User: The target is rice germin-like protein 3-1: DPDLLFDYCVADTAAATAAGAFHLNGLACIDPALARADHFATSALSRATNPAATLYGFNATLTSPAASLPGANAQGLAMARIDLAPGGMAPPHSHPRASEAALVLSGSVLVGFADTSYRLYTQLLRAGEAFVFPRAMVHFLYNMDTAAPAVVLSGLNSQSPGAQLVPFSAFRTEPRLPDEVLKKAFKITGQDVQRIQKHLGGL

The starting nanobody, with both chains numbered sequentially, is: QLQLVESGGGLVQAGGSMRLSCAASRNVINYYMGWHRQAPGKQRELVAKIRGGSTTYADSVKGRFTISRDNTKNTVYLQMNSLKVEDTAVYYCAALGPNGITYYWGQGTQVTVSS

Computed backbone of the complex, before any changes:
């Protein structure tokens, strides 16, 4: 039966860490009789984070069945809070396993995605406005305001969306992509490769 | 939720050494771990980072500071040698999660280098 046979699967976070077992599609469930309301609630997104010292001036906090929201295990959902410093940006990136619906809670944010035909769709969002990033599309969020921070709340349709930042996939892999691959792909010199890799060296 | 707690800061004379520690509340083997510092009136800056066997240092501290980790204790260290007055700052432990987008910060520890 491909559908769930039970109403929920509250994650057994202790068992998941003890055995070393790999869990492809979620965590083991606790006894359903032990479920409590606080398993389905979290305050993990209620507090601002400090994005100003990060490489791009953003920070994203995601809910996790393994930690902050065990009741979300097997529910196909995650929520994220994205804090953007003045001038901060979530750089071009993809969530390989999820679509994302973003809602601006405060400030103004330029958002956009590129489709597989390399068409760019952008929108300036103000507080209360929303935008959808289709599954796996490369997208970005940019706070153009140099004086005020912005906050975005997102829903994602996977409990483990994944993230691949375009600059990191190109210039910050371990081991690094061969210099010749980067030079040819971006039509740049070896000196440019080294300069870019140095600039991306922060956290 | 990952929590980071720094320790080991204090007063030290120029030319001296000091070791900072950062205890993580859970296993951080797959995280980028690092140290940042913020001097009065300055922006917070990266000092050193480590992931796996790979380390990176700010130019201003290369050859003097060493970042290391003990994964069995979920602890990251910053060994600071040949300290200079300009190294005076609040030092923050930082972690970037394996998803590449979630940052965690400690509360900071003061390091003061006197001449």
């Amino acid at each position: 039966d491909p559908d769930l046979l039970f109403d929920y699967c509250v994650a057994d976070t202790a068992a998941a860490t003890a055995a070393g077992a790999f869990h492809l599609n979620g965590l083991a469930c606790i006894d359903p009789a032990l479920a409590r309301a606080d398993h389905f609630a979290t305050s993990a997104l209620s507090r601002a984070t400090n994005p100003a010292a990060t490489l791009y001036g953003f920070n994203a906090t995601l809910t996790s069945p393994a930690a902050s929201l065990p009741g979300a295990n097997a529910q196909g959902l995650a929520m994220a809070r994205i804090d953007l410093a003045p001038g901060g940006m979530a750089p071009p990136h993809s969530h390989p396993r999820a679509s994302e619906a973003a809602l601006v809670l405060s400030g103004s944010v330029l958002v956009g995605f590129a489709d597989t035909s390399y068409r760019l769709y952008t929108q300036l969002l103000r507080a209360g406005e929303a935008f959808v990033f289709p599954r796996a599309m490369v997208h970005f969020l940019y706070n153009m305001d140099t004086a005020a921070p912005a906050v975005v709340l997102s829903g994602l349709n996977s409990q483990s969306p994944g993230a691949q930042l375009v600059p990191f996939s190109a210039f910050r892999t371990e081991p690094r992509l061969p210099d010749e691959v980067l030079k040819k792909a971006f039509k740049i010199t070896g000196q440019d490769v080294q300069r870019i890799q140095k600039h991306l060296g922060g956290l | 939720q990952l929590q980071l707690v720094e320790s080991g800061g204090g007063l030290v004379q120029a030319g001296g050494s000091m070791r900072l520690s950062c205890a993580a509340s859970r296993n951080v083997i797959n995280y980028y771990m690092g140290w940042h510092r913020q001097a009065p009136g300055k922006q917070r800056e990266l000092v050193a980072k480590i992931r796996g066997g790979s380390t990176t240092y700010a130019d201003s501290v290369k050859g003097r500071f060493t970042i290391s980790r003990d994964n069995t204790k979920n602890t990251v260290y910053l060994q600071m040698n040949s300290l200079k007055v300009e190294d005076t700052a609040v030092y923050y432990c930082a972690a970037l999660g394996p998803n590449g987008i979630t940052y965690y910060w400690g509360q900071g520890t003061q390091v003061t280098v006197s001449s």

All structures and binding effects here are computed, not measured. What does Y32F in the binder do?

Reply: Computed binding stays about level, so the starting design remains the running best. Either ring at this CDR1 position rests against target L203, suggesting that the hydroxyl adds little in this design.

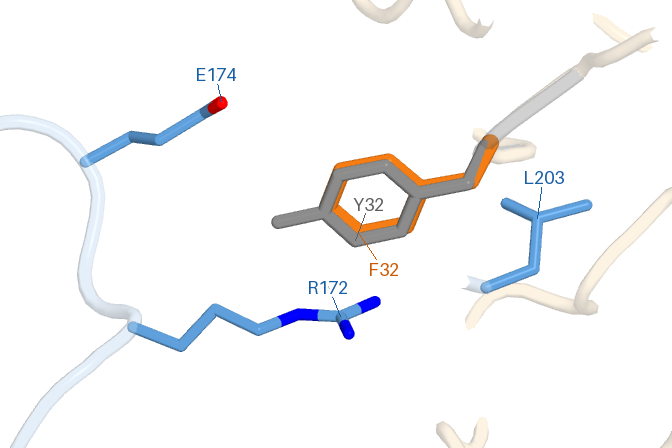
Y32F is shown with target R172, E174 and L203, with the old side chain gray, the new one orange and target residues blue. Dashes in these pictures mark polar contacts in a single prediction; only those that persist from model to model count as bonds in the text.

User: What about Y32M/A94T?

Reply: The modelled interaction gets much weaker, and no reliable pose emerges. Binder Y32 lies against target L203, which A94 in CDR3 just brushes. Losing the ring or crowding that leucine could be responsible.

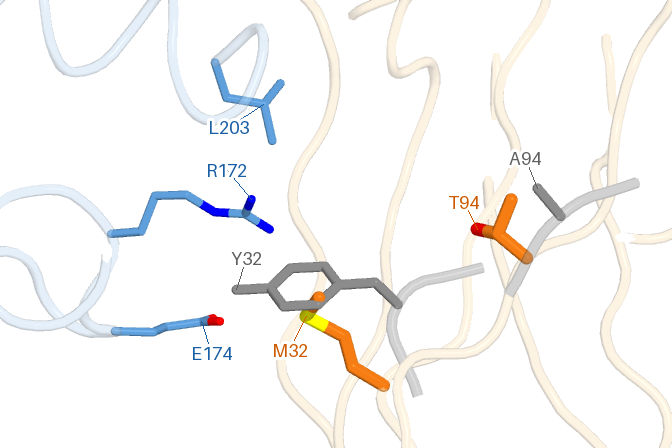
Y32M/A94T is shown with target R172, E174 and L203.

User: And R51Y/Y103Q?

Reply: Computed binding drops sharply, leaving the binder's placement uncertain. R51 in CDR2 only grazes target E174, whereas Y103 in CDR3 sits against target T54, N59 and L203. Losing that packing is a plausible cause, though neither replacement is isolated.

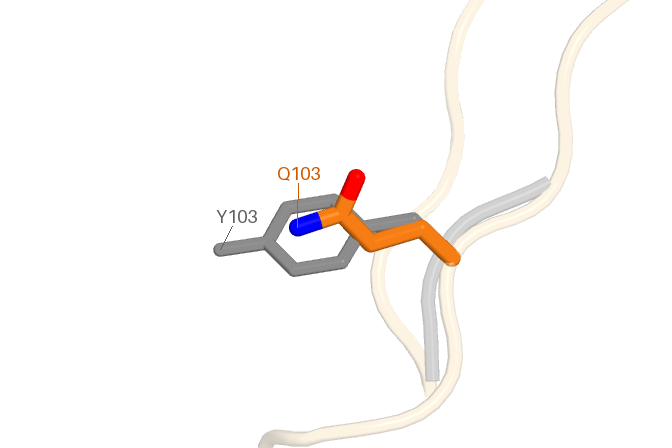
Y103Q is shown with the old binder laid onto the new pose.

User: How does S54E/I101L fare?

Reply: Computed binding goes up slightly, making this mutant the running best. In CDR3, L101 keeps isoleucine's contacts with target F58 and A163 and its backbone hydrogen bond with target A60, but leaves target L62. In CDR2, E54 makes fuller contact with target E174 than serine does, despite their like charges. Binder L96 also gains contact with target L203, so the source of the small gain is unclear.

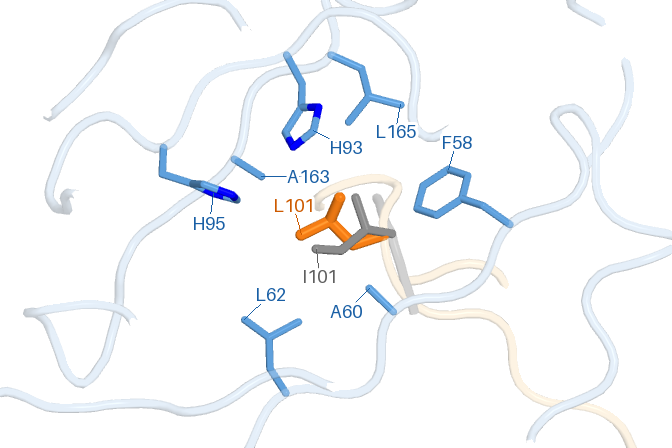
I101L is shown with target residues including F58, A60, L62 and A163.

User: What happens on adding T56D/Y103L?

Reply: The modelled interaction gets stronger, and both replacements join the running best. L103 gives up tyrosine's packing and hydrogen bond with target L203, but keeps target T54 and N59 and reaches target P51, a suitably nonpolar partner. D56 in CDR2 only skims target K198.

Elsewhere, binder Y32 settles against target F168, G201 and G202, while binder K49 and E54 escape nearby like charges. E54 now forms salt bridges with target R172 and R176. The smaller leucine may allow this adjustment, but D56 could contribute.

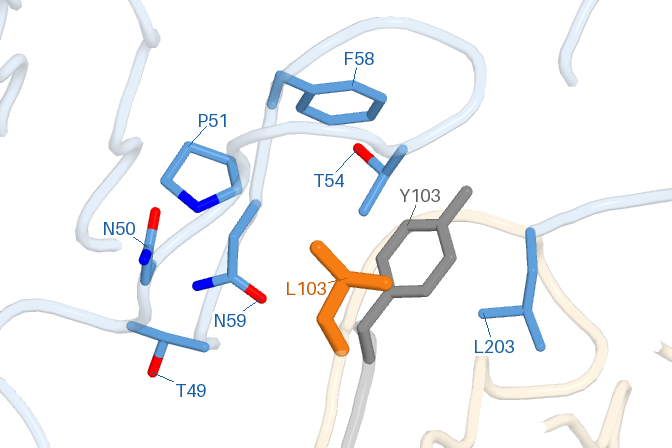
Y103L is shown with target residues including P51, T54, N59 and L203.

User: What does G34V/L103N do?

Reply: It sends computed binding far down, with no dependable pose. Asparagine is about leucine's size but polar, so it probably suits target P51 poorly. Valine also adds bulk in CDR1, where G34 lies close to target L203.

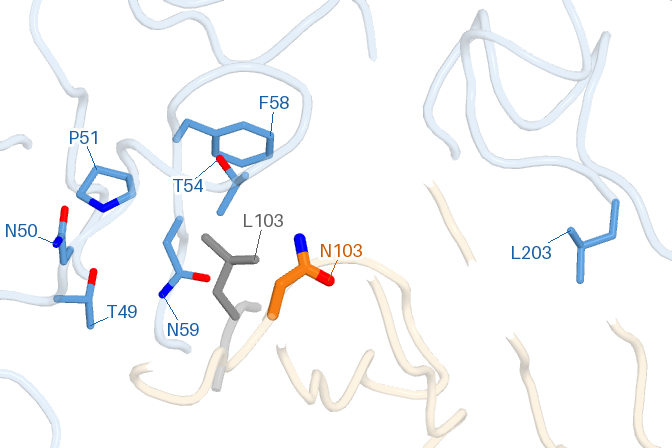
L103N is shown with target residues including P51, T54 and N59.

User: And E54K/L103Y?

Reply: The modelled interaction weakens. Lysine forfeits the salt bridges to target R172 and R176. Tyrosine regains target L203 but loses target P51, and binder Y32 leaves target F168, G201 and G202. New contacts from binder Q1 apparently do not compensate.

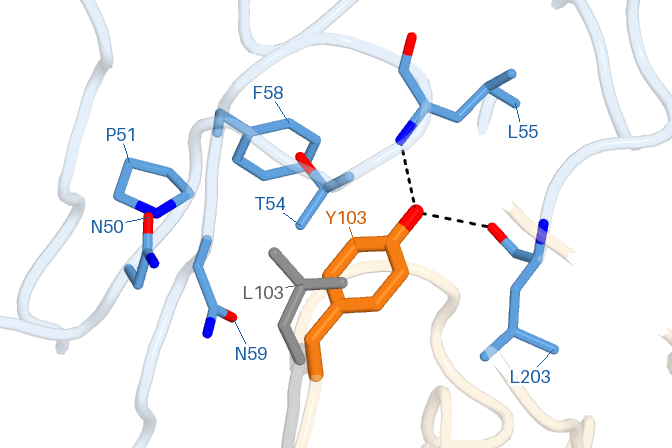
L103Y is shown with target residues including P51, T54, L55 and L203.

User: What about A94Y alone?

Reply: Computed binding falls steeply, and the complex cannot be modelled with confidence. In the running best, A94 fits against target L203, so there is probably no room for a large ring.

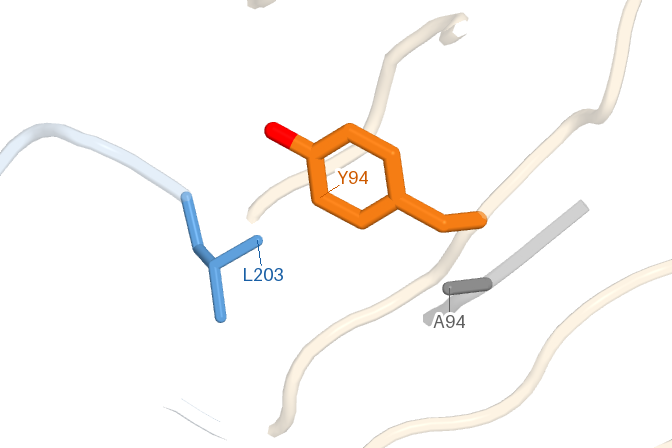
A94Y is shown with target L203.

User: How does Y32E/E54R compare?

Reply: The modelled interaction gets weaker, and the pose changes. E32 touches target L203 instead of covering target F168, G201 and G202, while R54 cannot pair with the target arginines. Either loss could matter.

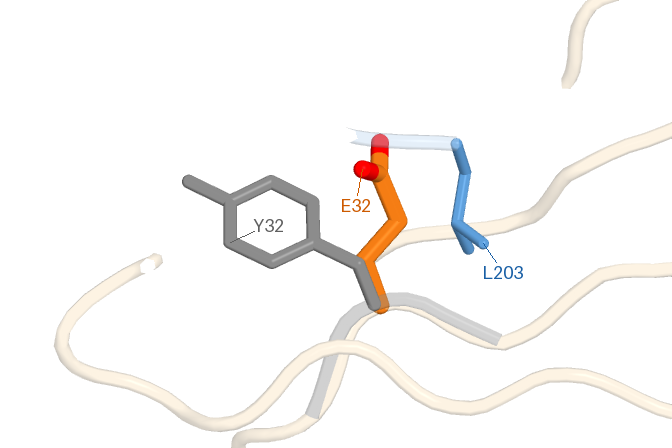
Y32E is shown with target L203, with the old binder superposed on the new pose.

User: And E54R/L103F?

Reply: Computed binding is essentially unchanged, and the running best stands. R54 trades the bridges to target R172 and R176 for one to target E174, though it sits near the positive R176. F103 keeps target T54 and gains target L203. This mixed-charge patch seems able to accommodate either charge, although phenylalanine could be masking a cost.

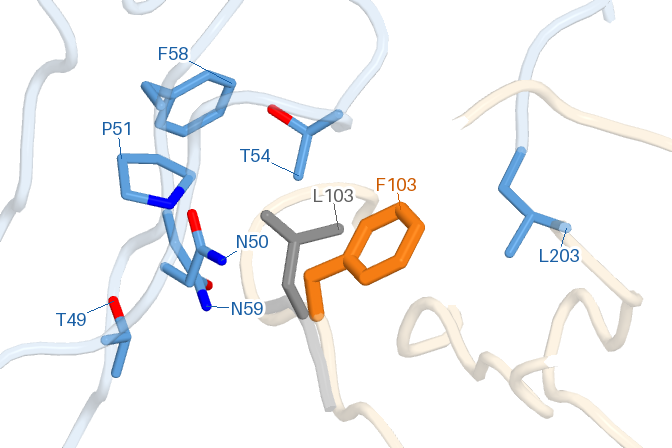
L103F is shown with target residues including P51, T54, N59 and L203.

User: What comes of Y32F/G100S?

Reply: A much weaker modelled interaction, without a trustworthy pose. G100 in CDR3 lightly touches target F58, L165 and F168, so serine might crowd them or restrict the loop. Y32F is neutral in the starting design, which casts suspicion on G100S, but Y32 now has different partners and its hydroxyl may matter.

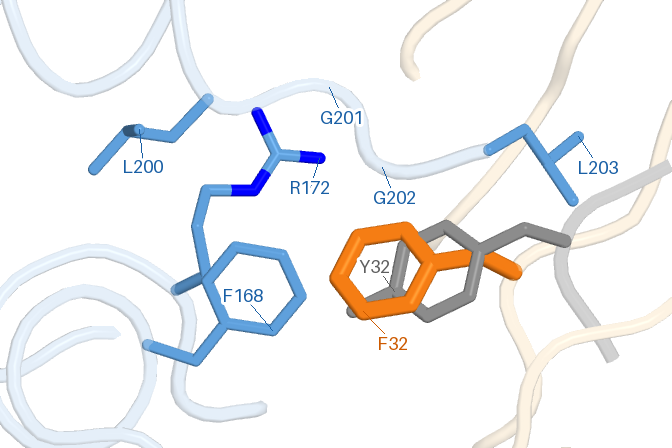
Y32F is shown with target residues including F168, G201 and G202.

User: What about G34W/K49Y?

Reply: Computed binding goes down heavily, and no convincing arrangement is found. Binder G34 borders target L203, and K49 in CDR2 skirts the target's tail between K198 and L203. Bulky rings here may obstruct that tail.

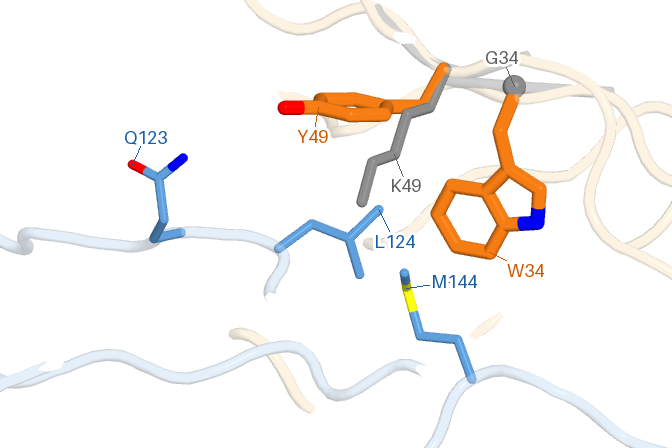
G34W/K49Y is shown with target Q123, L124 and M144, with the old binder overlaid on the new pose.

User: How does E54S/L103Y do?

Reply: Computed binding goes down. Serine cannot form the salt bridges to target R172 and R176. With tyrosine at 103, binder Y32 again loses target F168, G201 and G202, hinting that these positions are coupled, although position 54 changes too.

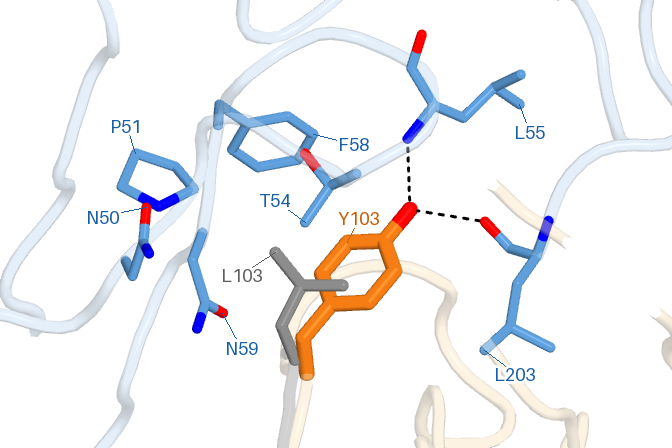
L103Y is shown with target residues including T54, L55, N59 and L203.

User: And L101I/L103Y?

Reply: The modelled interaction becomes far weaker, with no well-defined pose. In the running best, L101 nestles against target F58, A163 and L165, and L103 against target P51, T54 and N59. Both replacements restore starting residues, so the contacts do not explain so large a drop.

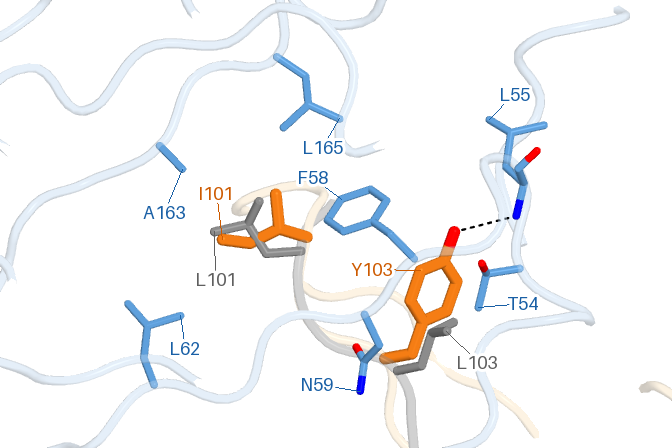
L101I/L103Y is shown with target residues including T54, F58, N59 and A163.

User: What does G97S do?

Reply: Computed binding goes up, and this mutant becomes the running best. Neither residue at this CDR3 position touches the target consistently, so contacts offer no explanation. Serine is less flexible than glycine and may steady the loop.

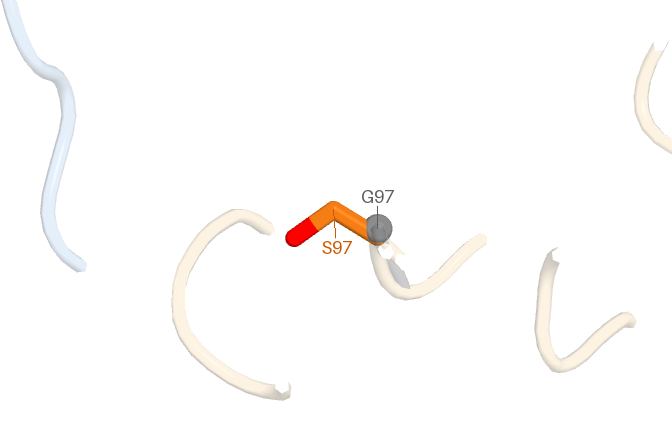
G97S is shown with no target residue close enough to draw.

User: Which design is best overall?

Reply: It carries S54E/T56D/G97S/I101L/Y103L: QLQLVESGGGLVQAGGSMRLSCAASRNVINYYMGWHRQAPGKQRELVAKIRGGETDYADSVKGRFTISRDNTKNTVYLQMNSLKVEDTAVYYCAALSPNGLTLYWGQGTQVTVSS

Its computed binding is far above the starting design's, and its interface is predicted with moderate confidence.

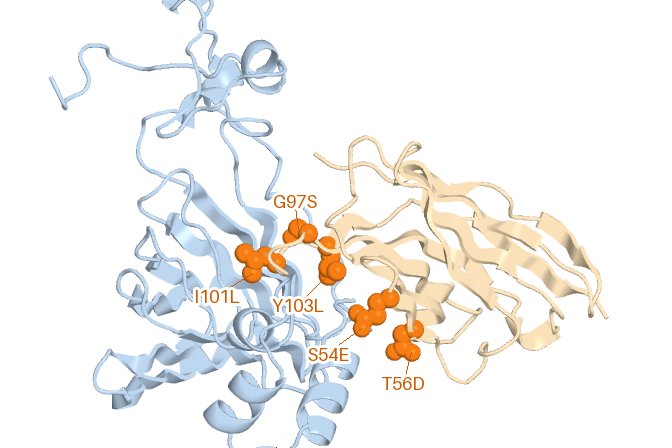
The final complex is shown with the target pale blue, the binder pale orange and side chains that differ from the start as orange spheres.

User: What does this target want from a binder?

Reply: The predictions favor leucines at binder 101 and 103, the first against target F58, A163 and L165, the second against target P51, T54 and N59. Their backbones hydrogen-bond to target A60 and N59, while binder H36, T102 and W105 bond to the target's backbone. Binder Y32 offers a broad ring to target F168, G201 and G202, and binder H36, K49, A94 and L96 surround target L203. Serine is favored over glycine at binder 97. Glutamate at binder 54 pairs with target R172 and R176, though arginine does about as well alongside F103.

The clearest thing the predictions disfavor is bulk at binder 94. Paired replacements suggest, less firmly, keeping glycine at binder 34 and 100, keeping a ring at 32, and avoiding polar amides or a return to tyrosine at 103.